# A helical minibinder against a VapC45 PIN like domain

The starting design is a 67-residue minibinder of three helices, lying across a largely hydrophobic, helical face of its target, the VapC45 PIN like domain-containing protein from Bacteroidota. Nothing here is tested at the bench: the structures and every change in binding are computed predictions.

Target sequence: MKIFTDENIPPHLAIGFNILQAPESKKTGIPIEVIHWPEYSTYSEKDEEWMPKVAALKSCMITQDYQIAKRKHEIEIFRKCGLGIFFIKGKNKKLQLTIWEMVEVLAKVWPELTNIAVNEKKPFGYEILYNGKIRKVTL

Starting binder: MSDEDEEVRRRAERFKRIIEKNLGDDPELLEQFLEFLEAISDELENPSEKRLSAEIVKIVEELKKRR

The predicted pose of the binder on its target:
Amino acid sequence: MKIFTDENIPPHLAIGFNILQAPESKKTGIPIEVIHWPEYSTYSEKDEEWMPKVAALKSCMITQDYQIAKRKHEIEIFRKCGLGIFFIKGKNKKLQLTIWEMVEVLAKVWPELTNIAVNEKKPFGYEILYNGKIRKVTL
Amino acid sequence: MSDEDEEVRRRAERFKRIIEKNLGDDPELLEQFLEFLEAISDELENPSEKRLSAEIVKIVEELKKRR
């Protein structure tokens, strides 16, 4: 299972979560790789280009870009290609999460996030809230 | 000074538990995690988060010494 982070997420987060995930993957025998999407694709891509590619890999994306959930064109692509996506929400309307806040909230929800990524039928959408809760969204 | 310093200490303590749960007794993984921590620390602009990063580095180094 591959879990991608979007180009707008610091690339170091994928490195850190690969390290944090490694013991559990070895214990369960379920391989999980966390990969920064631009490093995998070697290009920065528009939503309509990366979404089908991630879906074809039977993989998920972690992003801060809520515009995907609001734009009819992107929602149609999401549904058609069968994408699994996790949206990191800011603390409030004004504030994006800092690097450490992203690390902390992702680390808190990580067992549930990986369970969804491995087991839930696509398409799916989830919001990751700063308080460490994860909730399903209907796209 | 004190409210931010207390919050940094609380965040570091919460994250220590995550490190212990996930990496706890593997010195190679703890060393790799130190390299990750150093990499994100170089990109931090917020003084309280620089301080948080430094506290977590100390925690990981201490965990390595216990093994």
């Amino acid at each position: 299972m591959k879990i991608f982070t979007d180009e707008n997420i610091p690339p170091h987060l994928a490195i850190g979560f690969n390290i944090l995930q490694a013991p559990e993957s070895k214990k369960t025998g379920i391989p999980i790789e966390v990969i920064h999407w631009p490093e995998y694709s070697t290009y920065s891509e528009k939503d309509e280009e990366w979404m089908p590619k991630v879906a074809a890999l039977k993989s998920c994306m972690i992003t801060q870009d809520y515009q995907i959930a609001k734009r009819k064109h992107e929602i149609e692509i999401f549904r058609k290609c069968g994408l699994g996506i996790f949206f990191i929400k800011g603390k409030n309307k004004k504030l994006q999460l800092t690097i450490w806040e992203m690390v902390e909230v992702l680390a808190k929800v990580w067992p549930e996030l990986t369970n969804i990524a491995v087991n839930e039928k696509k398409p799916f959408g989830y919001e990751i809230l700063y308080n460490g809760k994860i909730r399903k969204v209907t796209l | 000074m004190s409210d931010e310093d207390e919050e940094v200490r609380r965040r570091a303590e919460r994250f220590k538990r995550i490190i212990e749960k996930n990496l706890g007794d593997d010195p190679e993984l703890l060393e790799q995690f130190l390299e990750f921590l150093e990499a994100i620390s170089d990109e931090l602009e917020n003084p309280s988060e620089k301080r948080l990063s430094a506290e977590i580095v100390k925690i990981v180094e201490e965990l390595k010494k216990r093994r």

On the binder's first helix, R11 forms a salt bridge with target E104, F15 rests on target W100 and V103, and I18 meets target A107. Binder N22, L23, L29, Q32 and F33 cover the target's I19, L20 and P23. Binder F36, A39, I40 and E43 line up along target H12. From the third helix, binder E49 hydrogen-bonds to target T98, while L52 and I56 lie against target W100.

Each trial makes its substitutions in the binder, starting from the running best, and is compared with that design.

## The hydrophobic patches

Trial 1 is L23I, which is expected to be a stronger binder. The leucine, on the first helix, touches target I19 and L20; isoleucine keeps both and also reaches target P23. Branching closer to the backbone may suit this nonpolar patch. Farther off, binder E49 gains a hydrogen bond to the backbone of target W100. L23I is carried forward.

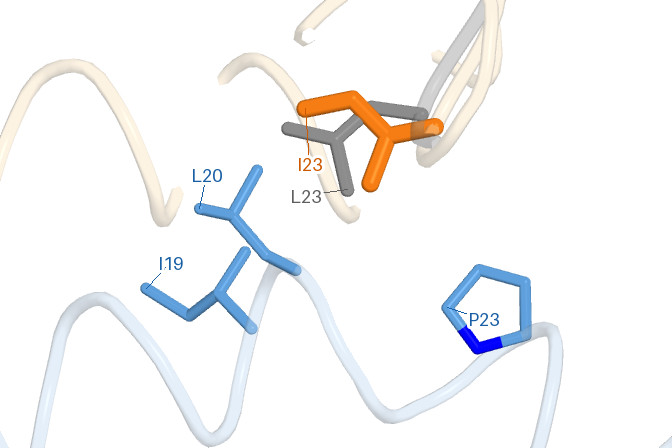
L23I beside target I19, L20 and P23, with the old side chain gray, the new one orange and target residues blue. Each close-up shows one of several predicted models, with close polar atoms joined by dashes; some don't hold up in repeat predictions, and the text doesn't count them.

Trial 2, I40V+L52K, is expected to bind far more weakly. Binder I40 had touched target H12, I99 and W100, and binder L52 had rested on W100. The variant has no reliable placement on the target. Shrinking one hydrophobic side chain and charging another plausibly spoils the packing around the tryptophan, though their shares cannot be separated.

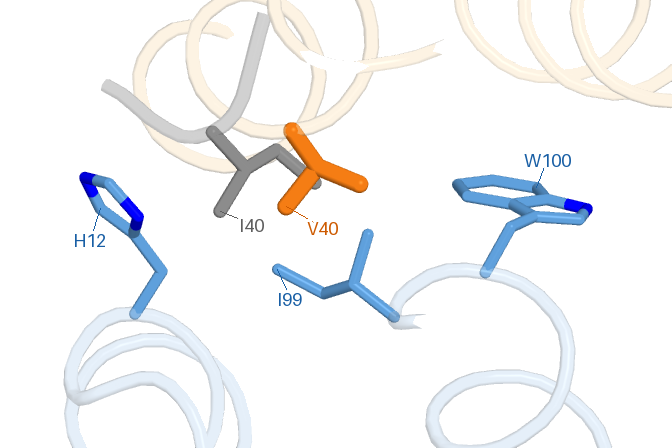
I40V with target H12, I99 and W100.

In trial 3, N22Q+L29Q also gives a much weaker predicted binder. Binder Q22 still meets target L20, but Q29, on the second helix, keeps only P23 and lets go of I19. Binder F33 loses target L20 as well. A polar amide may be a poor cover for this greasy surface.

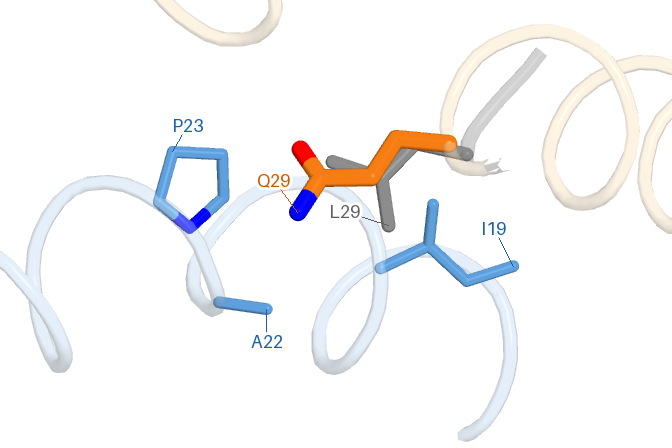
L29Q with target I19, A22 and P23.

Trial 4 makes I56P, and expected binding falls sharply. The isoleucine had pressed against target W100; with proline, no dependable bound arrangement emerges. Proline cannot donate a backbone hydrogen bond, so it probably distorts the third helix.

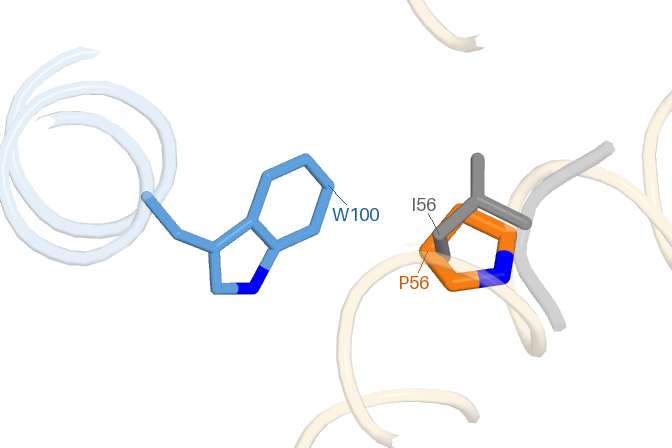
I56P with target W100.

With I40L+S53T, trial 5 is expected to be a stronger binder. Binder L40 gives up target H12 but stays on I99 and W100, while binder E43 picks up packing against H12. On the third helix, S53 only grazed target W100, whereas T53 hydrogen-bonds to it. Threonine's extra methyl may help orient the hydroxyl, but either substitution could account for the gain. Both join L23I in the running best.

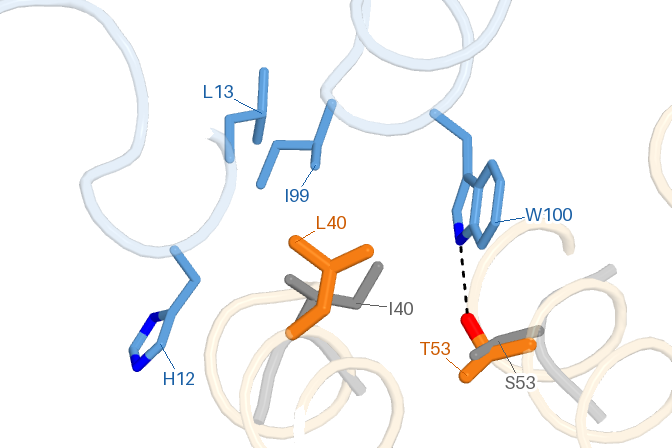
I40L+S53T with target H12, L13, I99 and W100.

Trial 6 brings I18E+I56V, and a weaker binder is expected. Binder residue 18 still touches target A107, and residue 56 still touches W100, so the contacts do not explain the drop. A charge beside alanine, or less bulk against tryptophan, could be responsible.

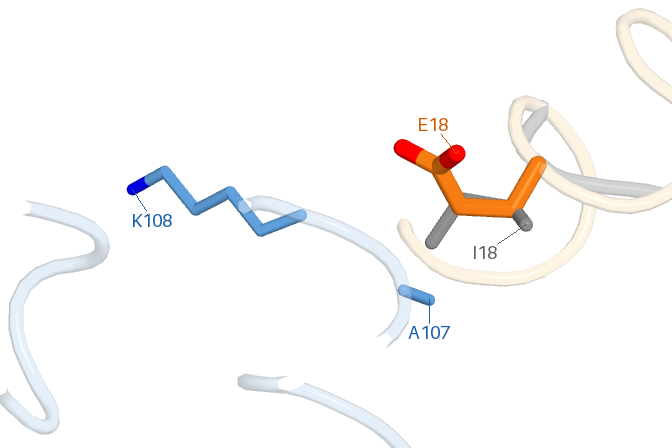
I18E with target A107 and K108.

## Around target H12

For trial 7, N22D+E43S, the prediction is much weaker binding. Binder E43, on the second helix, had both hydrogen-bonded to target H12 and leaned on it. The short serine hardly reaches the ring, and binder A39 loses it too. Meanwhile D22 remains against target L20, putting a charge on a nonpolar surface. Both changes may cost something.

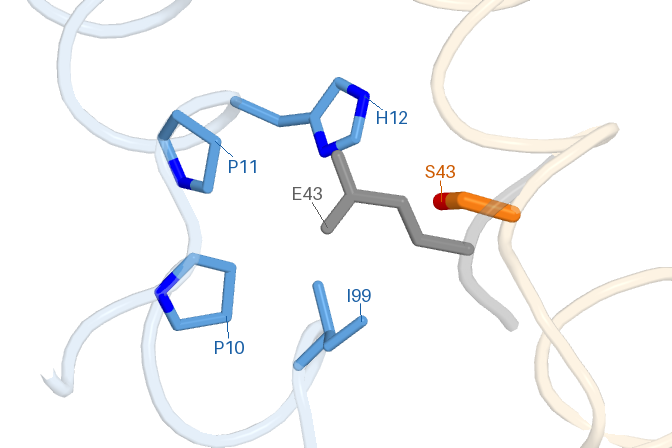
E43S with target P10, P11, H12 and I99.

Trial 8, L29D+E43F, is likewise expected to be a far weaker binder. Phenylalanine lies against target H12 but cannot replace the glutamate's hydrogen bond. Binder D29 keeps target P23 and loses I19, as glutamine did, and binder N22 comes away from target L20. Two regions are disturbed at once, so neither substitution can take all the blame.

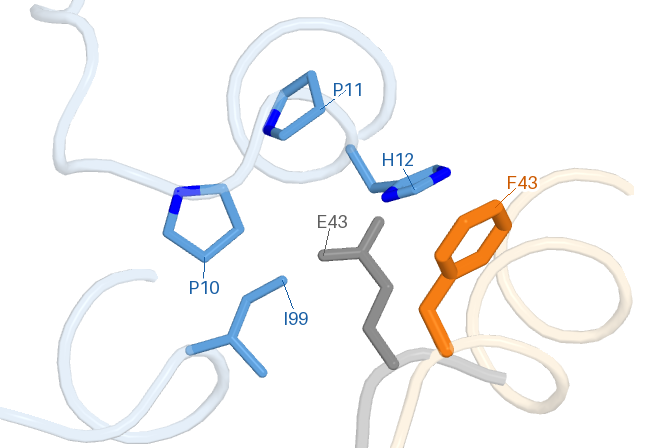
E43F with target P10, P11, H12 and I99.

## Beside target T98

Trial 9 pairs E20Q+E49Q, for a large predicted loss of binding. Binder residue 20 has no lasting contact with the target in either form. Binder Q49 still touches target T98 and W100, but the glutamate's hydrogen bonds to T98 and the W100 backbone are gone. A new salt bridge from binder R14 to target E104 evidently does not compensate.

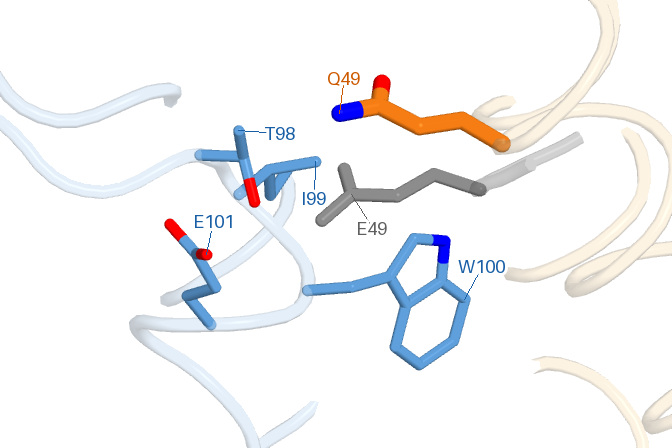
E49Q with target T98, I99, W100 and E101.

Trial 10 takes E49Q alone, and it too is expected to be a much weaker binder. Both hydrogen bonds vanish again, and binder L44 slips off target W100. This substitution is therefore enough for a large loss. Glutamine is nearly glutamate's size, which points to the carboxylate: a charged acceptor suits the start of a target helix, where backbone NH groups are exposed.

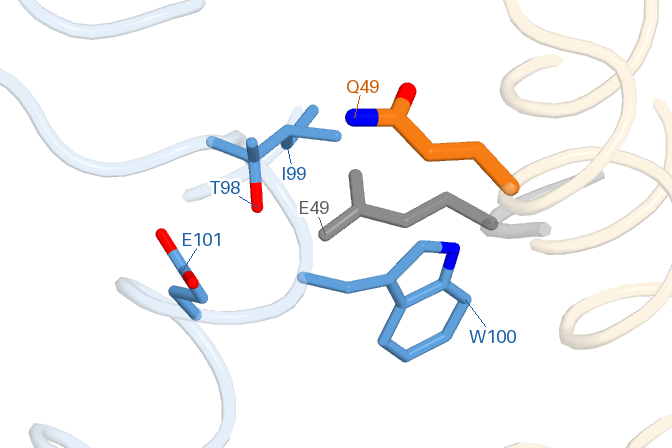
E49Q alone, with target T98, I99, W100 and E101.

In trial 11, I18S+E49N yields a far weaker expected binder. Serine removes hydrophobic bulk that faced target A107, and asparagine leaves binder position 49 shorter and neutral. The complex is too uncertain to read new contacts from. The result fits a need for the carboxylate, although I18S may contribute.

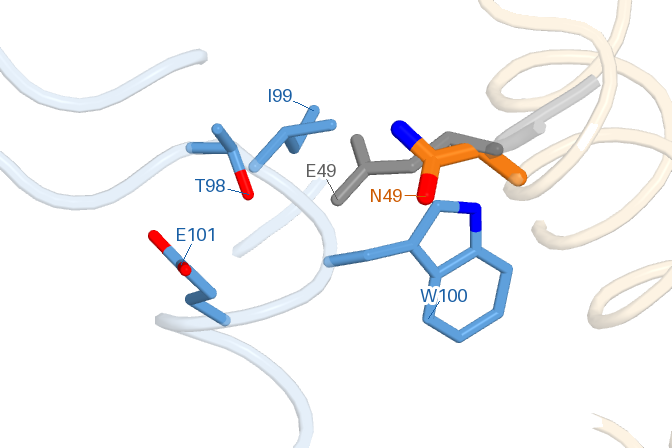
E49N with target T98, I99, W100 and E101.

## The edge near target L20 and P111

Trial 12 is N22M, expected to bind about as well as the running best. Methionine keeps the asparagine's contact with target L20 and extends to target W110. The added reach brings no clear benefit, and the substitution is not kept.

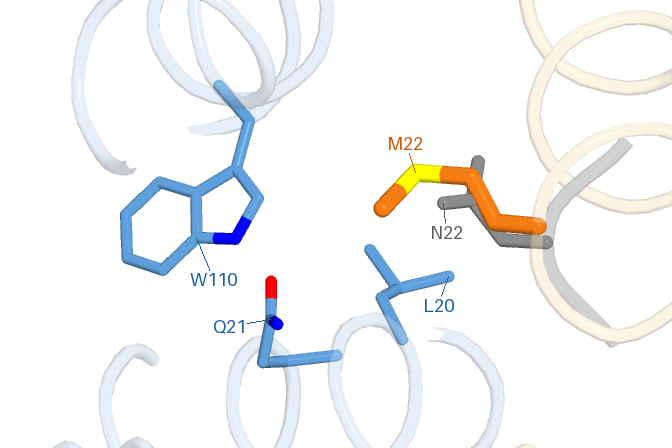
N22M with target L20, Q21 and W110.

Trial 13, N22L+A39V, leaves predicted binding essentially unchanged. Binder L22 touches target P111 as well as L20, and V39 sits on target H12 as alanine did. Both positions seem to accept a larger nonpolar side chain without rewarding it. Neither change is carried forward.

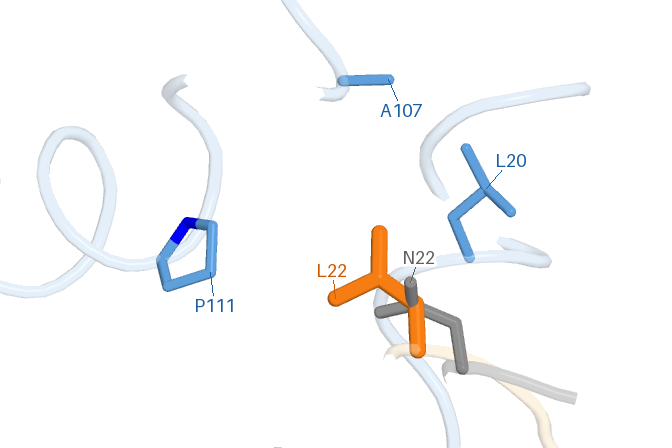
N22L with target L20, A107 and P111.

With K21R, trial 14 is expected to be neither a stronger nor a weaker binder. The lysine, on the first helix, only brushes target P111, and arginine finds no consistent partner. The charge is preserved at a peripheral position, which probably explains why little happens. Lysine stays.

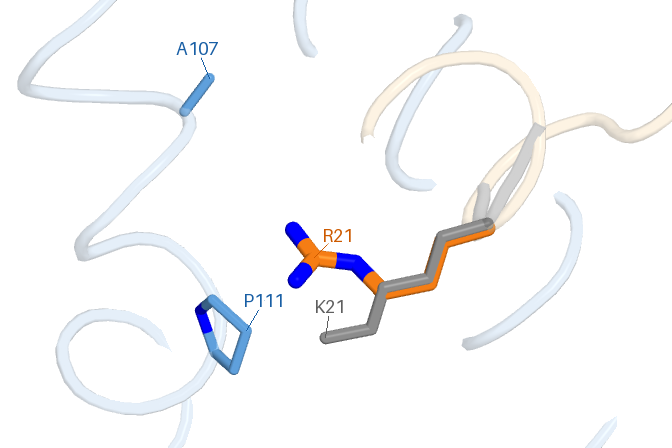
K21R with target A107 and P111.

## The side chains of target W100 and H12

Trial 15 combines I56L+R67A, and expected binding holds about level. Leucine covers target W100 as isoleucine did, while binder residue 67, at the chain's end, stays clear of the target either way. Position 56 appears to tolerate another hydrophobic shape of the same size. The running best stands.

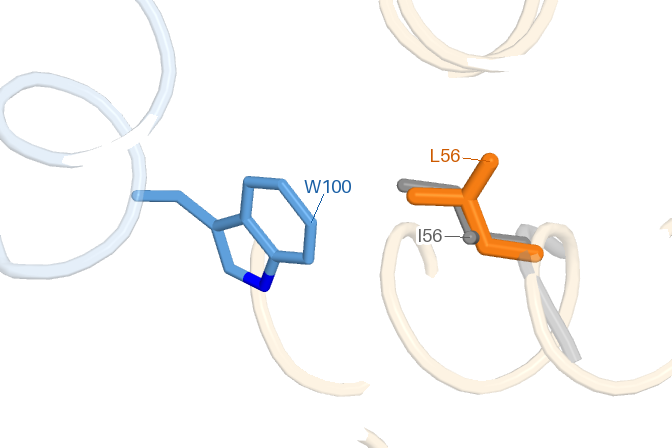
I56L with target W100.

Trial 16, E43D, should by prediction be a comparable binder. The shorter aspartate no longer packs against target H12 but still hydrogen-bonds to it. Serine and phenylalanine both lacked that bond, which suggests it matters more than the packing, though each came with a second substitution. Glutamate is retained.

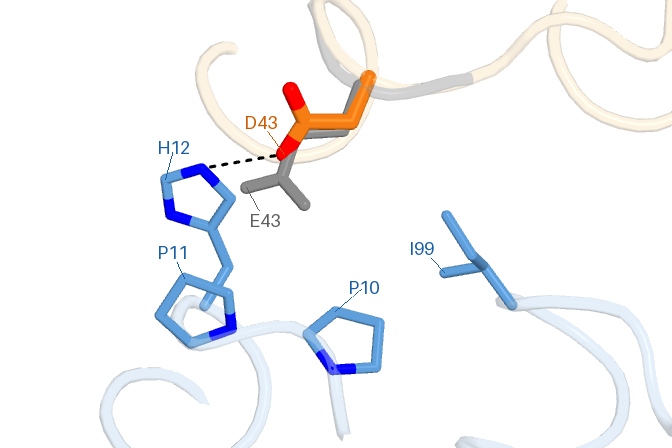
E43D with target P10, P11, H12 and I99.

Trial 17 makes A39K+E49A and is expected to be a far weaker binder. Binder K39 scarcely meets target H12, where alanine had fitted. Binder A49 loses the hydrogen bonds and only skims target W100, while binder L44 leaves both I99 and W100. This agrees with the other replacements of E49, though the lysine may add to the loss.

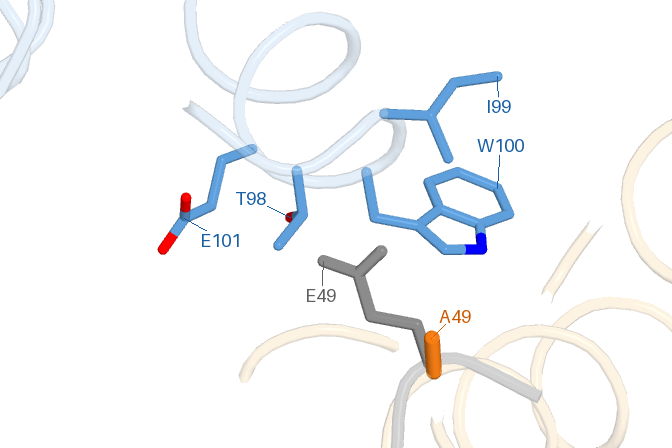
E49A with target T98, I99, W100 and E101.

## What this target wants

The best design overall comes from trial 5 and carries L23I+I40L+S53T. It is expected to be a stronger binder than the start, and its interface is modelled with confidence.

Final binder: MSDEDEEVRRRAERFKRIIEKNIGDDPELLEQFLEFLEALSDELENPSEKRLTAEIVKIVEELKKRR

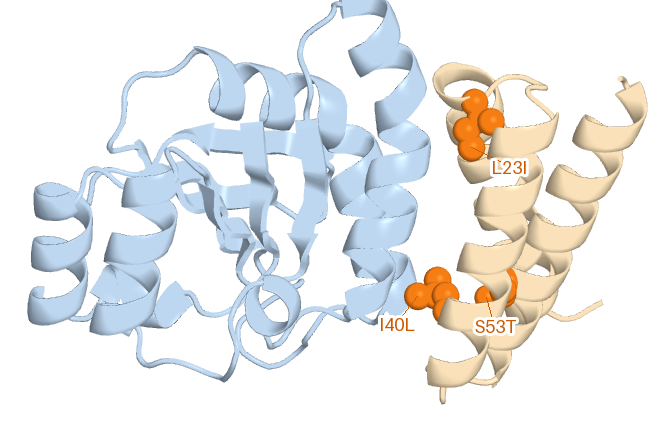
The final complex, with the target pale blue, the binder pale orange and side chains that differ from the start as orange spheres.

The predictions favor a hydrophobic cradle for target W100 and neighboring I99, built from binder F15, L37, L40, L44, L52 and I56, with T53 adding a hydrogen bond. They also favor nonpolar cover for target I19, L20 and P23 from binder I23, L29 and F33, and probably a hydrophobic residue at binder position 18, facing target A107.

Two acidic binder residues flank this packing. The clearest preference is for E49, bonded to target T98 and the W100 backbone. At position 43, either glutamate or aspartate serves target H12. The salt bridge from binder R11 to target E104 persists, but is never varied.

The predictions leave room for arginine at binder position 21, methionine or leucine at 22, valine at 39 and leucine at 56. They argue against neutralizing E49 or putting proline at 56. Less firmly, because the substitutions come in pairs, they discourage polar or charged residues at 18, 29 and 52, smaller side chains at 40 and 56, and losing the hydrogen bond at 43.